# Mutating a nanobody against a stress-response A/B barrel protein

The target is a stress-response A/B barrel domain-containing protein from Mycobacteriaceae.

Target sequence: MPFTHIVMFKWKDESFAGQPVADALQAVVATVDGVQSYVCGPDINFSPGSVDFAVVGTFDDRDSFVAYRDHPEHQRIINEMIVPNLDTRTVAQLES

Starting nanobody, numbered sequentially: QVQLQESGGGSVQAGGSLTLSCAASGYTDDSYIMGWFRQAPGKENEGVAAIVWYIGFTTYADSVKGRFTISRDNAKDTVYLRMNSLKPEDTAIYYCASKDLSNYGTIGFDYWGQGTQVTVSS

This is the structural model for those sequences.
């Protein structure tokens, strides 16, 4: 059953450049099996109430998502690039 | 127009080493990801390694981590894949590919080389 992971970030410092985070995530996804689609990046700030960064990924199943979540390079991005700059994290996950 | 040309493929014994090269041309800036993919007979194409050019961030598939190293030479617009401790399972056609970082809405890579054969004998 396809598994969709949605996460949104707000940064501690609004001047933090999220594009390197997005580019690193795209590189990791290139080496992970079971990804159907993956869009991420700085929010374009088009609507009021916008966040700073979003990820929308769809995986073949729950196990494919878990492999991505626990992938050492993904964890490195989290620990080195995201967590140090993160104010808030909001998550939604769906199965279809 | 972006063009990618692989070189360095060949045959080696298990435990041996090879280094693949990919010369890139046609880029106007450094806003891209370079990747190595491989396709073994009867298997789907899989991502092996990637580098985000402008920050030097590298990533690897679990099956090759610790054995393969991706690197770049900015002066030559060239990316390398150093492959050590090769196994028969690494036998495949290896493709260099790149993704323009302005094409964020897709998984796919935008430009592909012609591929180079790597054969690992037991």
């Amino acid at each position: 059953m396809p598994f969709t992971h949605i996460v949104m970030f707000k940064w501690k410092d609004e001047s933090f450049a999220g594009q390197p985070v997005a580019d690193a995530l795209q590189a990791v996804v290139a080496t992970v099996d079971g990804v159907q689609s993956y869009v991420c990046g700085p929010d374009i700030n088009f609507s009021p109430g916008s966040v700073d960064f979003a990820v929308v990924g769809t995986f073949d199943d729950r196990d494919s998502f878990v492999a991505y979540r626990d992938h050492p390079e993904h964890q490195r991005i989290i620990n080195e690039m995201i967590v140090p700059n993160l104010d808030t994290r909001t998550v939604a996950q769906l199965e279809s | 127009q972006v063009q990618l040309q692989e070189s360095g493929g060949g045959s080696v014994q298990a435990g041996g080493s090879l280094t693949l090269s990919c010369a890139a041309s046609g880029y106007t800036d450094d806003s891209y990801i370079m990747g190595w993919f491989r396709q073994a007979p009867g298997k789907e194409n899989e991502g092996v390694a990637a580098i985000v050019w402008y920050i030097g961030f590298t990533t690897y598939a679990d099956s090759v981590k610790g054995r393969f190293t991706i690197s770049r030479d900015n002066a030559k617009d060239t990316v390398y894949l150093r492959m050590n401790s090769l196994k028969p399972e690494d036998t495949a056609i290896y493709y260099c590919a790149s993704k323009d970082l302005s094409n964020y809405g897709t998984i796919g890579f935008d430009y592909w080389g012609q591929g180079t054969q790597v054969t690992v004998s037991s």

All structures here are computed, and every effect on binding is a prediction drawn from them, not a measurement.

## I33→V + I55→V + Y104→V

How do three valines, one per CDR, compare with the starting design, our first incumbent?

Result: The predicted effect is strongly negative. Originally, I33 rests against the target's Q26 and A27, I55 meets its P20, and Y104 grazes its Q19. The smaller side chains yield no reliable pose, so no single mutation can be blamed.

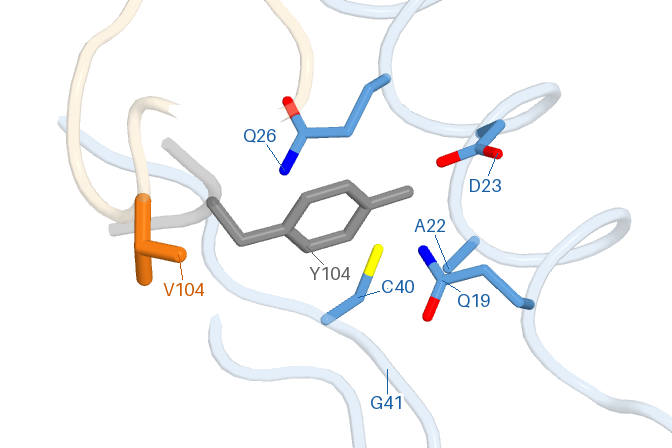
Y104→V near target Q19, A22 and D23, with the old side chain gray, the new one orange and target residues blue. Throughout, dashed lines are the polar contacts of just the one model drawn; the description keeps to bonds found in a majority of the models.

## G105→P

What happens when a CDR3 glycine becomes proline?

Result: The mutant ranks higher and becomes the incumbent. Glycine only brushes the target's V39, while proline brushes Q26, Y38 and C40 too. Nearby, binder I107 gains contact with target V35. Proline restricts the backbone, which may help position the loop.

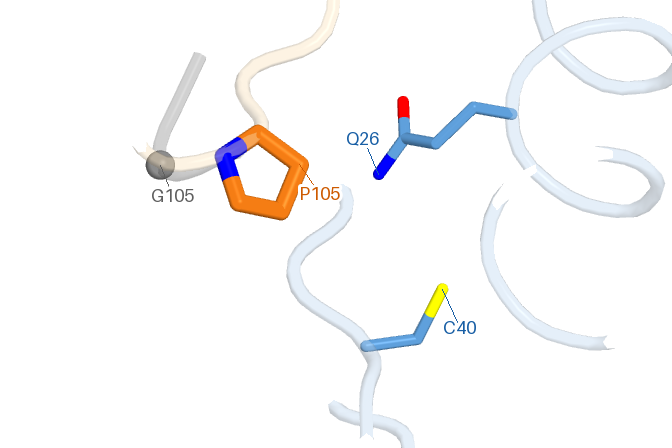
G105→P near target Q26 and C40, with the old binder laid onto the new pose.

## L101→V

Does a shorter side chain suit CDR3 position 101?

Result: Predicted affinity rises, and V101 is carried forward. Both residues lie against the target's D23, which binder I33 now reaches as well. Valine may let its neighbors settle closer.

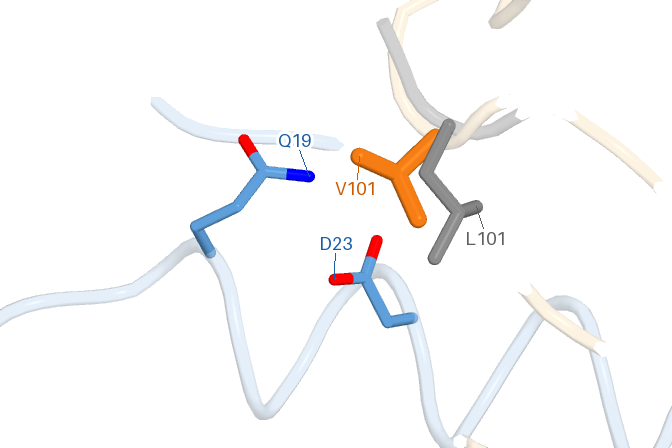
L101→V beside target Q19 and D23.

## F109→Y

What does a hydroxyl do on this CDR3 ring?

Result: The calculation disfavors it, so F109 stays. Either ring sits on the target's A30, and binder Y104 gains contact with target D23. An alanine methyl offers no hydrogen bond, so the added polarity may go unrewarded.

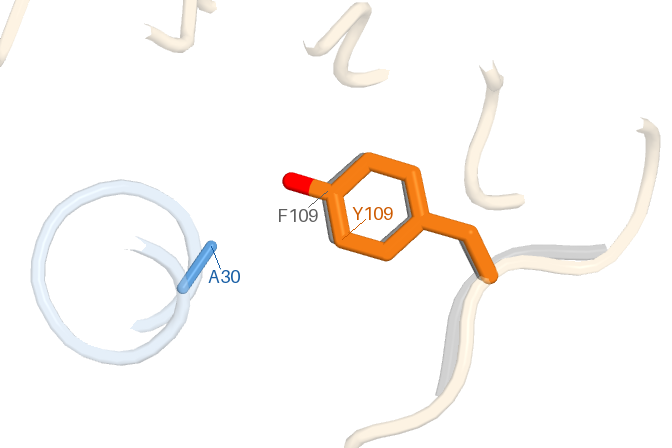
F109→Y beside target A30.

## F57→Y

And the same substitution in CDR2?

Result: This mutant ranks far lower. F57 lies among the target's A24, V28, E73, R76 and I77. Tyrosine hydrogen-bonds to E73's side chain and backbone but loses R76. Two other hydrogen bonds disappear: binder T59 to target T31, and the backbone bond from binder Y60 to target H71. Accommodating the hydroxyl seems to disturb the neighboring residues.

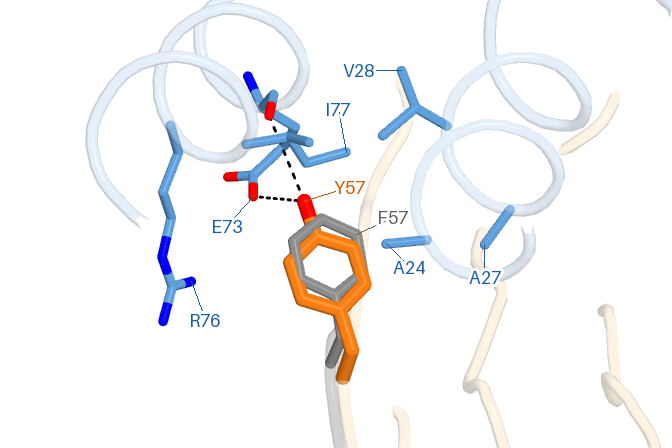
F57→Y among target A24, V28, E73, R76 and I77.

## T59→N + T106→V

How does replacing threonines in CDR2 and CDR3 play out?

Result: Predicted affinity falls sharply. T59 nestles against the target's A27, V28 and E73 and hydrogen-bonds to its T31. Asparagine keeps that bond and adds one to V28's backbone, but loses A27, and the binder's Y60 releases target H71. V106 gives up threonine's faint contact with target Q26 and Y38. Either mutation could be responsible.

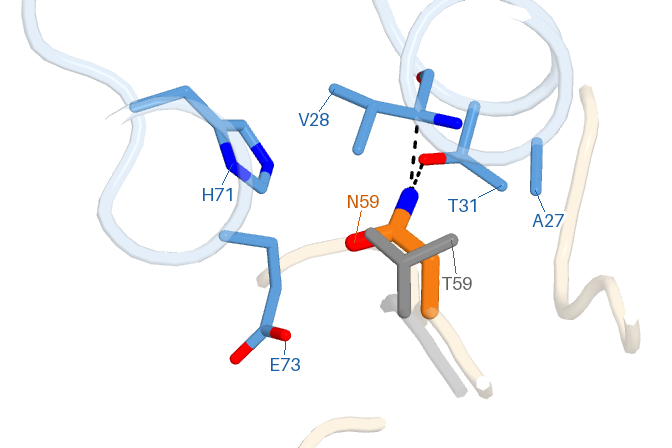
T59→N among target A27, V28, T31, H71 and E73.

## I107→R + F109→L

Can CDR3 take an arginine and a leucine here?

Result: The pair is predicted to be very harmful. I107 covers the target's V35, S37 and Y38, whereas arginine retains only S37 and hydrogen-bonds to Q36's backbone. L109 no longer holds target A30, and binder I55 leaves target P20. One polar bond probably cannot replace so much nonpolar contact.

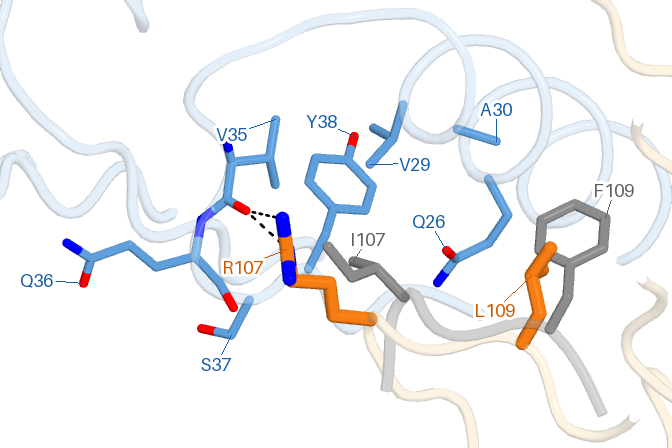
I107→R + F109→L near target A30, V35, Q36, S37 and Y38.

## Y54→N + F57→N

What if two CDR2 rings become small amides?

Result: The mutant ranks lower. Y54 leans on the target's P20 and D23 and hydrogen-bonds to D23, which N54 hardly reaches. N57 keeps target A24 and bonds to E73 but abandons V28, R76 and I77. Binder I33 also loses target D23. The amides appear too short to fill in for the rings.

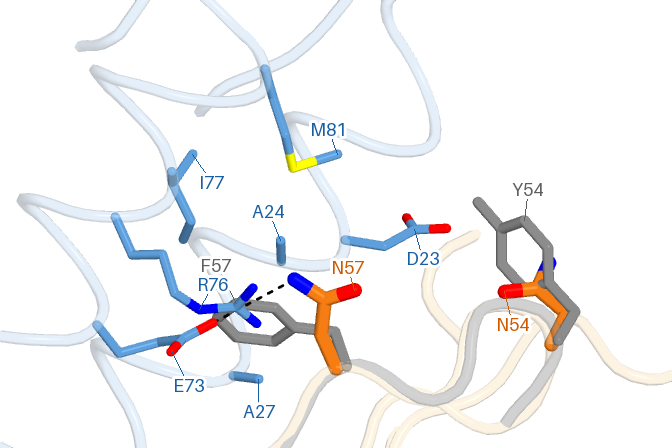
Y54→N + F57→N near target D23, A24, E73 and I77.

## A50→F + F57→Y

How does tyrosine 57 fare alongside a bulkier CDR2 position 50?

Result: The calculation strongly disfavors the combination. A50 touches the target's A27, while phenylalanine reaches A30 and T31 instead. Y57 loses target V28 and E73, and binder T59 loses both E73 and its bond to T31. Binder E46 moves away from the like-charged target D33, without rescuing the mutant. F57→Y is already costly alone, so the share owed to F50 is unclear.

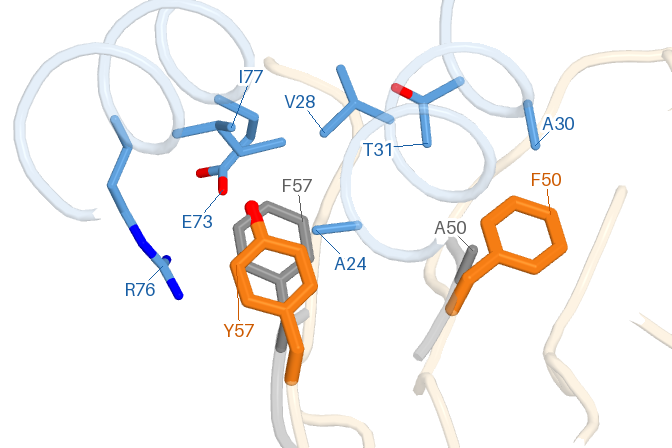
A50→F + F57→Y near target A24, V28, A30, T31 and E73.

## Y54→F

What follows from removing just this CDR2 hydroxyl?

Result: The predicted effect is large and negative. Phenylalanine cannot hydrogen-bond to the target's D23, and the ring loses steady contact altogether. Binder I107 also slips off target Y38. The hydroxyl probably anchors the ring, though the contacts do not explain why the double asparagine mutant suffers less.

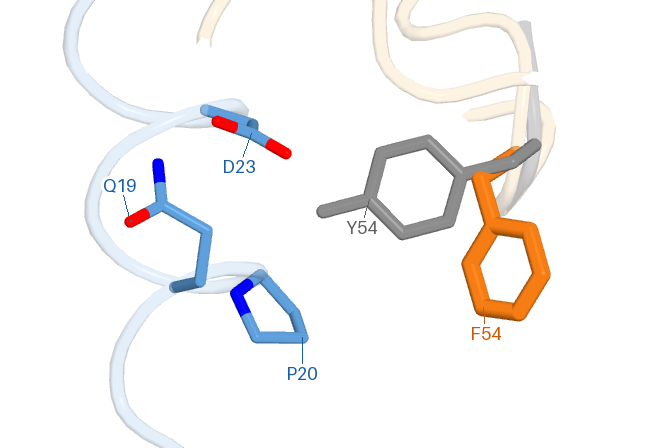
Y54→F near target Q19, P20 and D23.

## T59→F

Does an aromatic ring suit CDR2 position 59?

Result: Predicted affinity falls steeply. Threonine fits among the target's A27, V28, T31 and E73, but phenylalanine gives no trustworthy pose. Crowding is a plausible cause, though there are no contacts to confirm it.

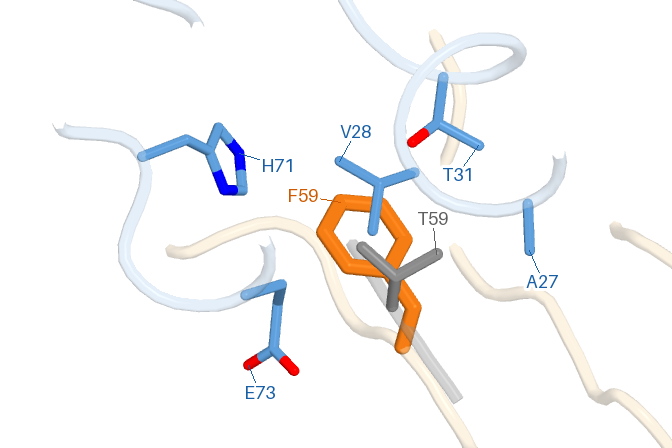
T59→F near target A27, V28, T31 and E73.

## T59→V

What about valine, which has nearly threonine's shape?

Result: It is predicted to be harmful, so T59 remains. Valine touches the same target residues but cannot hydrogen-bond to T31, and binder Y60 again loses target H71. Taken with the asparagine and phenylalanine mutants, this suggests that both threonine's compact shape and its hydroxyl matter.

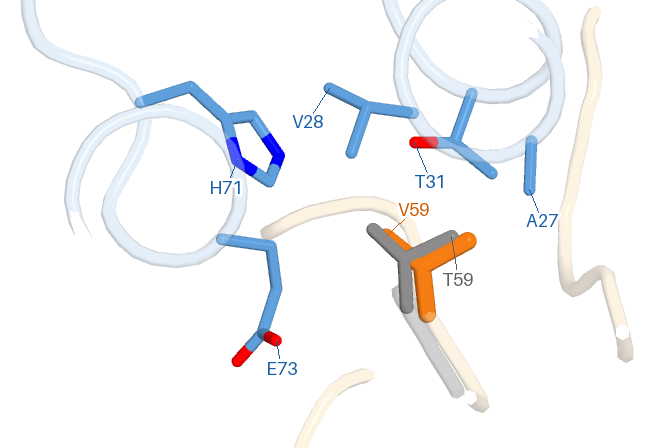
T59→V among target A27, V28, T31, H71 and E73.

## K99→F

How does an aromatic compare with lysine at the base of CDR3?

Result: The mutant ranks below the incumbent. Phenylalanine presses on the target's Q26, which lysine only skims, but binder Y60 loses target H71 and binder I107 loses target Y38. The ring may shift the pose, trading two contacts for one.

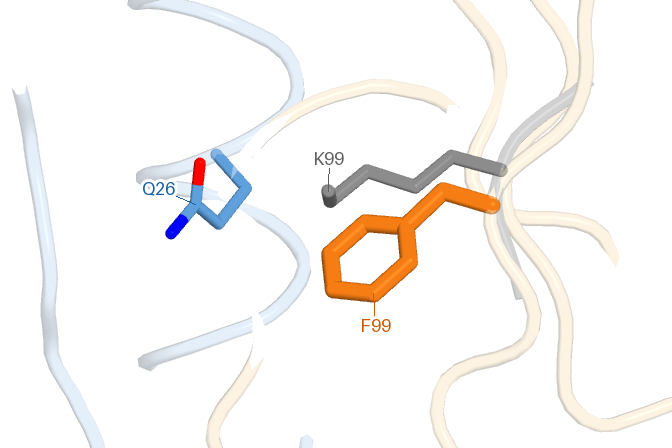
K99→F beside target Q26.

## V101→L + Y104→I

What comes of restoring leucine 101 while making position 104 aliphatic?

Result: The calculation favors this CDR3 pair, making it the incumbent. L101 still meets the target's D23. Y104, which by now touches target Q19 and A22 and hydrogen-bonds to Q19, gives way to an isoleucine with no persistent contact. Binder I33, I55 and F57 lose target D23, P20 and R76, respectively. These losses do not explain the gain. Since leucine earlier ranked below valine, I104 is the likelier contributor, but it is never tested alone.

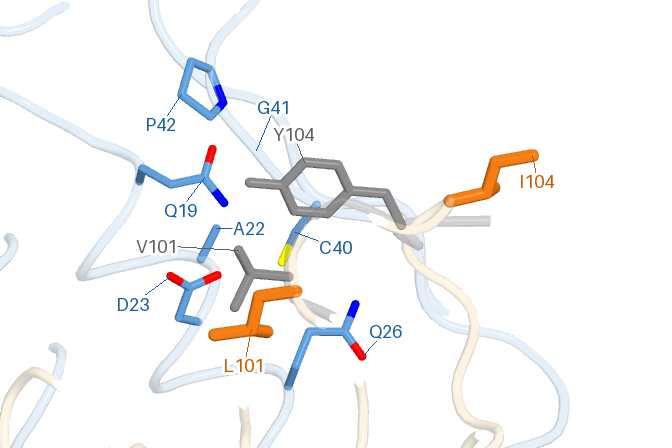
V101→L + Y104→I near target Q19, A22 and D23.

## I33→L + P105→G + G108→E

How does a CDR1 leucine fare with a restored glycine and a new glutamate in CDR3?

Result: The predicted effect is positive, and all three are carried forward. L33 keeps isoleucine's contacts with the target's Q26 and A27. G105 sheds proline's light contacts, and position 108 makes no lasting contact before or after. Binder I104 now settles on target V39, perhaps because the loop is freer. The credit cannot be divided among the three.

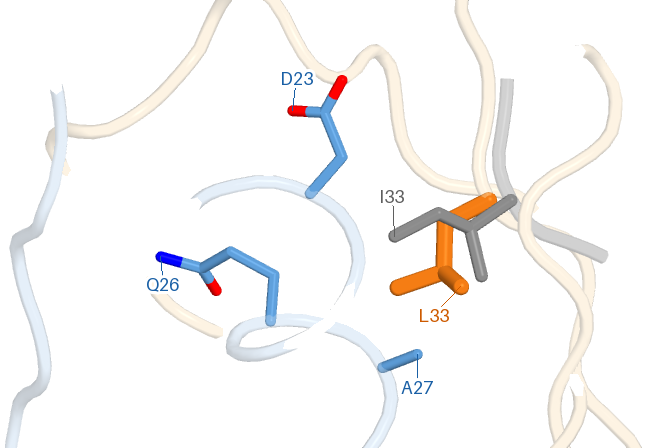
I33→L beside target D23, Q26 and A27.

## L33→G + A50→S

What do glycine in CDR1 and serine in CDR2 do together?

Result: The mutant ranks far lower and is discarded. Glycine has no side chain to cover the target's Q26 and A27, while S50 keeps alanine's contact with A27. Binder Y60 and K65 lose target H71 and P72, respectively. A gap at position 33 is a plausible cause, although serine's polarity may contribute.

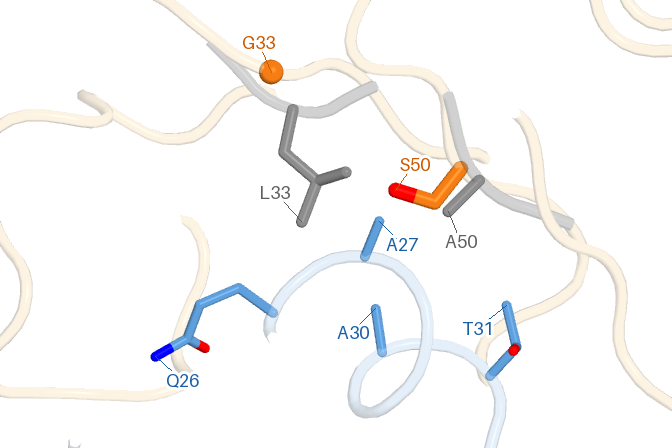
L33→G + A50→S near target Q26, A27, A30 and T31.

## What this target wants

The best design is the incumbent produced by I33→L + P105→G + G108→E. It ranks far above the start and has a confidently predicted interface. With positions 101 and 105 reverted, its net changes are I33→L + Y104→I + G108→E.

Final sequence: QVQLQESGGGSVQAGGSLTLSCAASGYTDDSYLMGWFRQAPGKENEGVAAIVWYIGFTTYADSVKGRFTISRDNAKDTVYLRMNSLKPEDTAIYYCASKDLSNIGTIEFDYWGQGTQVTVSS

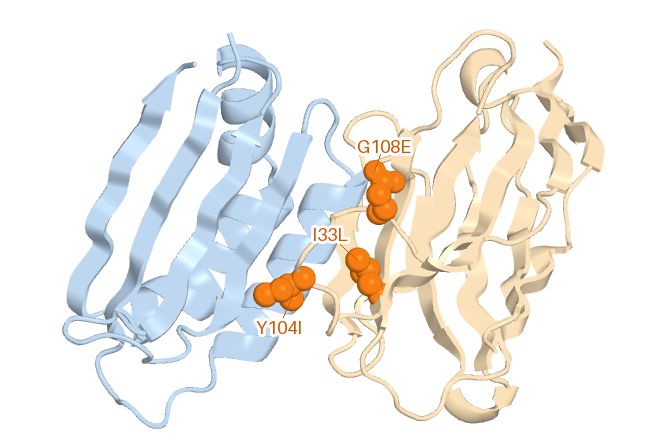
The final complex, with the target pale blue, the binder pale orange and side chains that differ from the start as orange spheres.

The predictions favor nonpolar cover for the target's helix from D23 to T31. On the binder, that means leucine or isoleucine at 33, a small alanine at 50, V52 and an aliphatic residue at 101 against target D23, and phenylalanines at 57 and 109. The isoleucines at 104 and 107 extend this cover to target V39 and to V35, S37 and Y38. The evidence for 33, 50, 104 and 107 comes only from combined mutations, and position 52 is never varied.

They also favor three hydrogen bonds: binder Y54 to target D23, binder T59 to target T31, and binder Y60's backbone to target H71. Every mutant seen to lose the last of these ranks lower.

The calculation argues against adding hydroxyls to the rings at 57 and 109, removing them at 54 and 59, and placing phenylalanine at 59 or 99. New hydrogen bonds that come at the expense of existing packing are consistently disfavored here.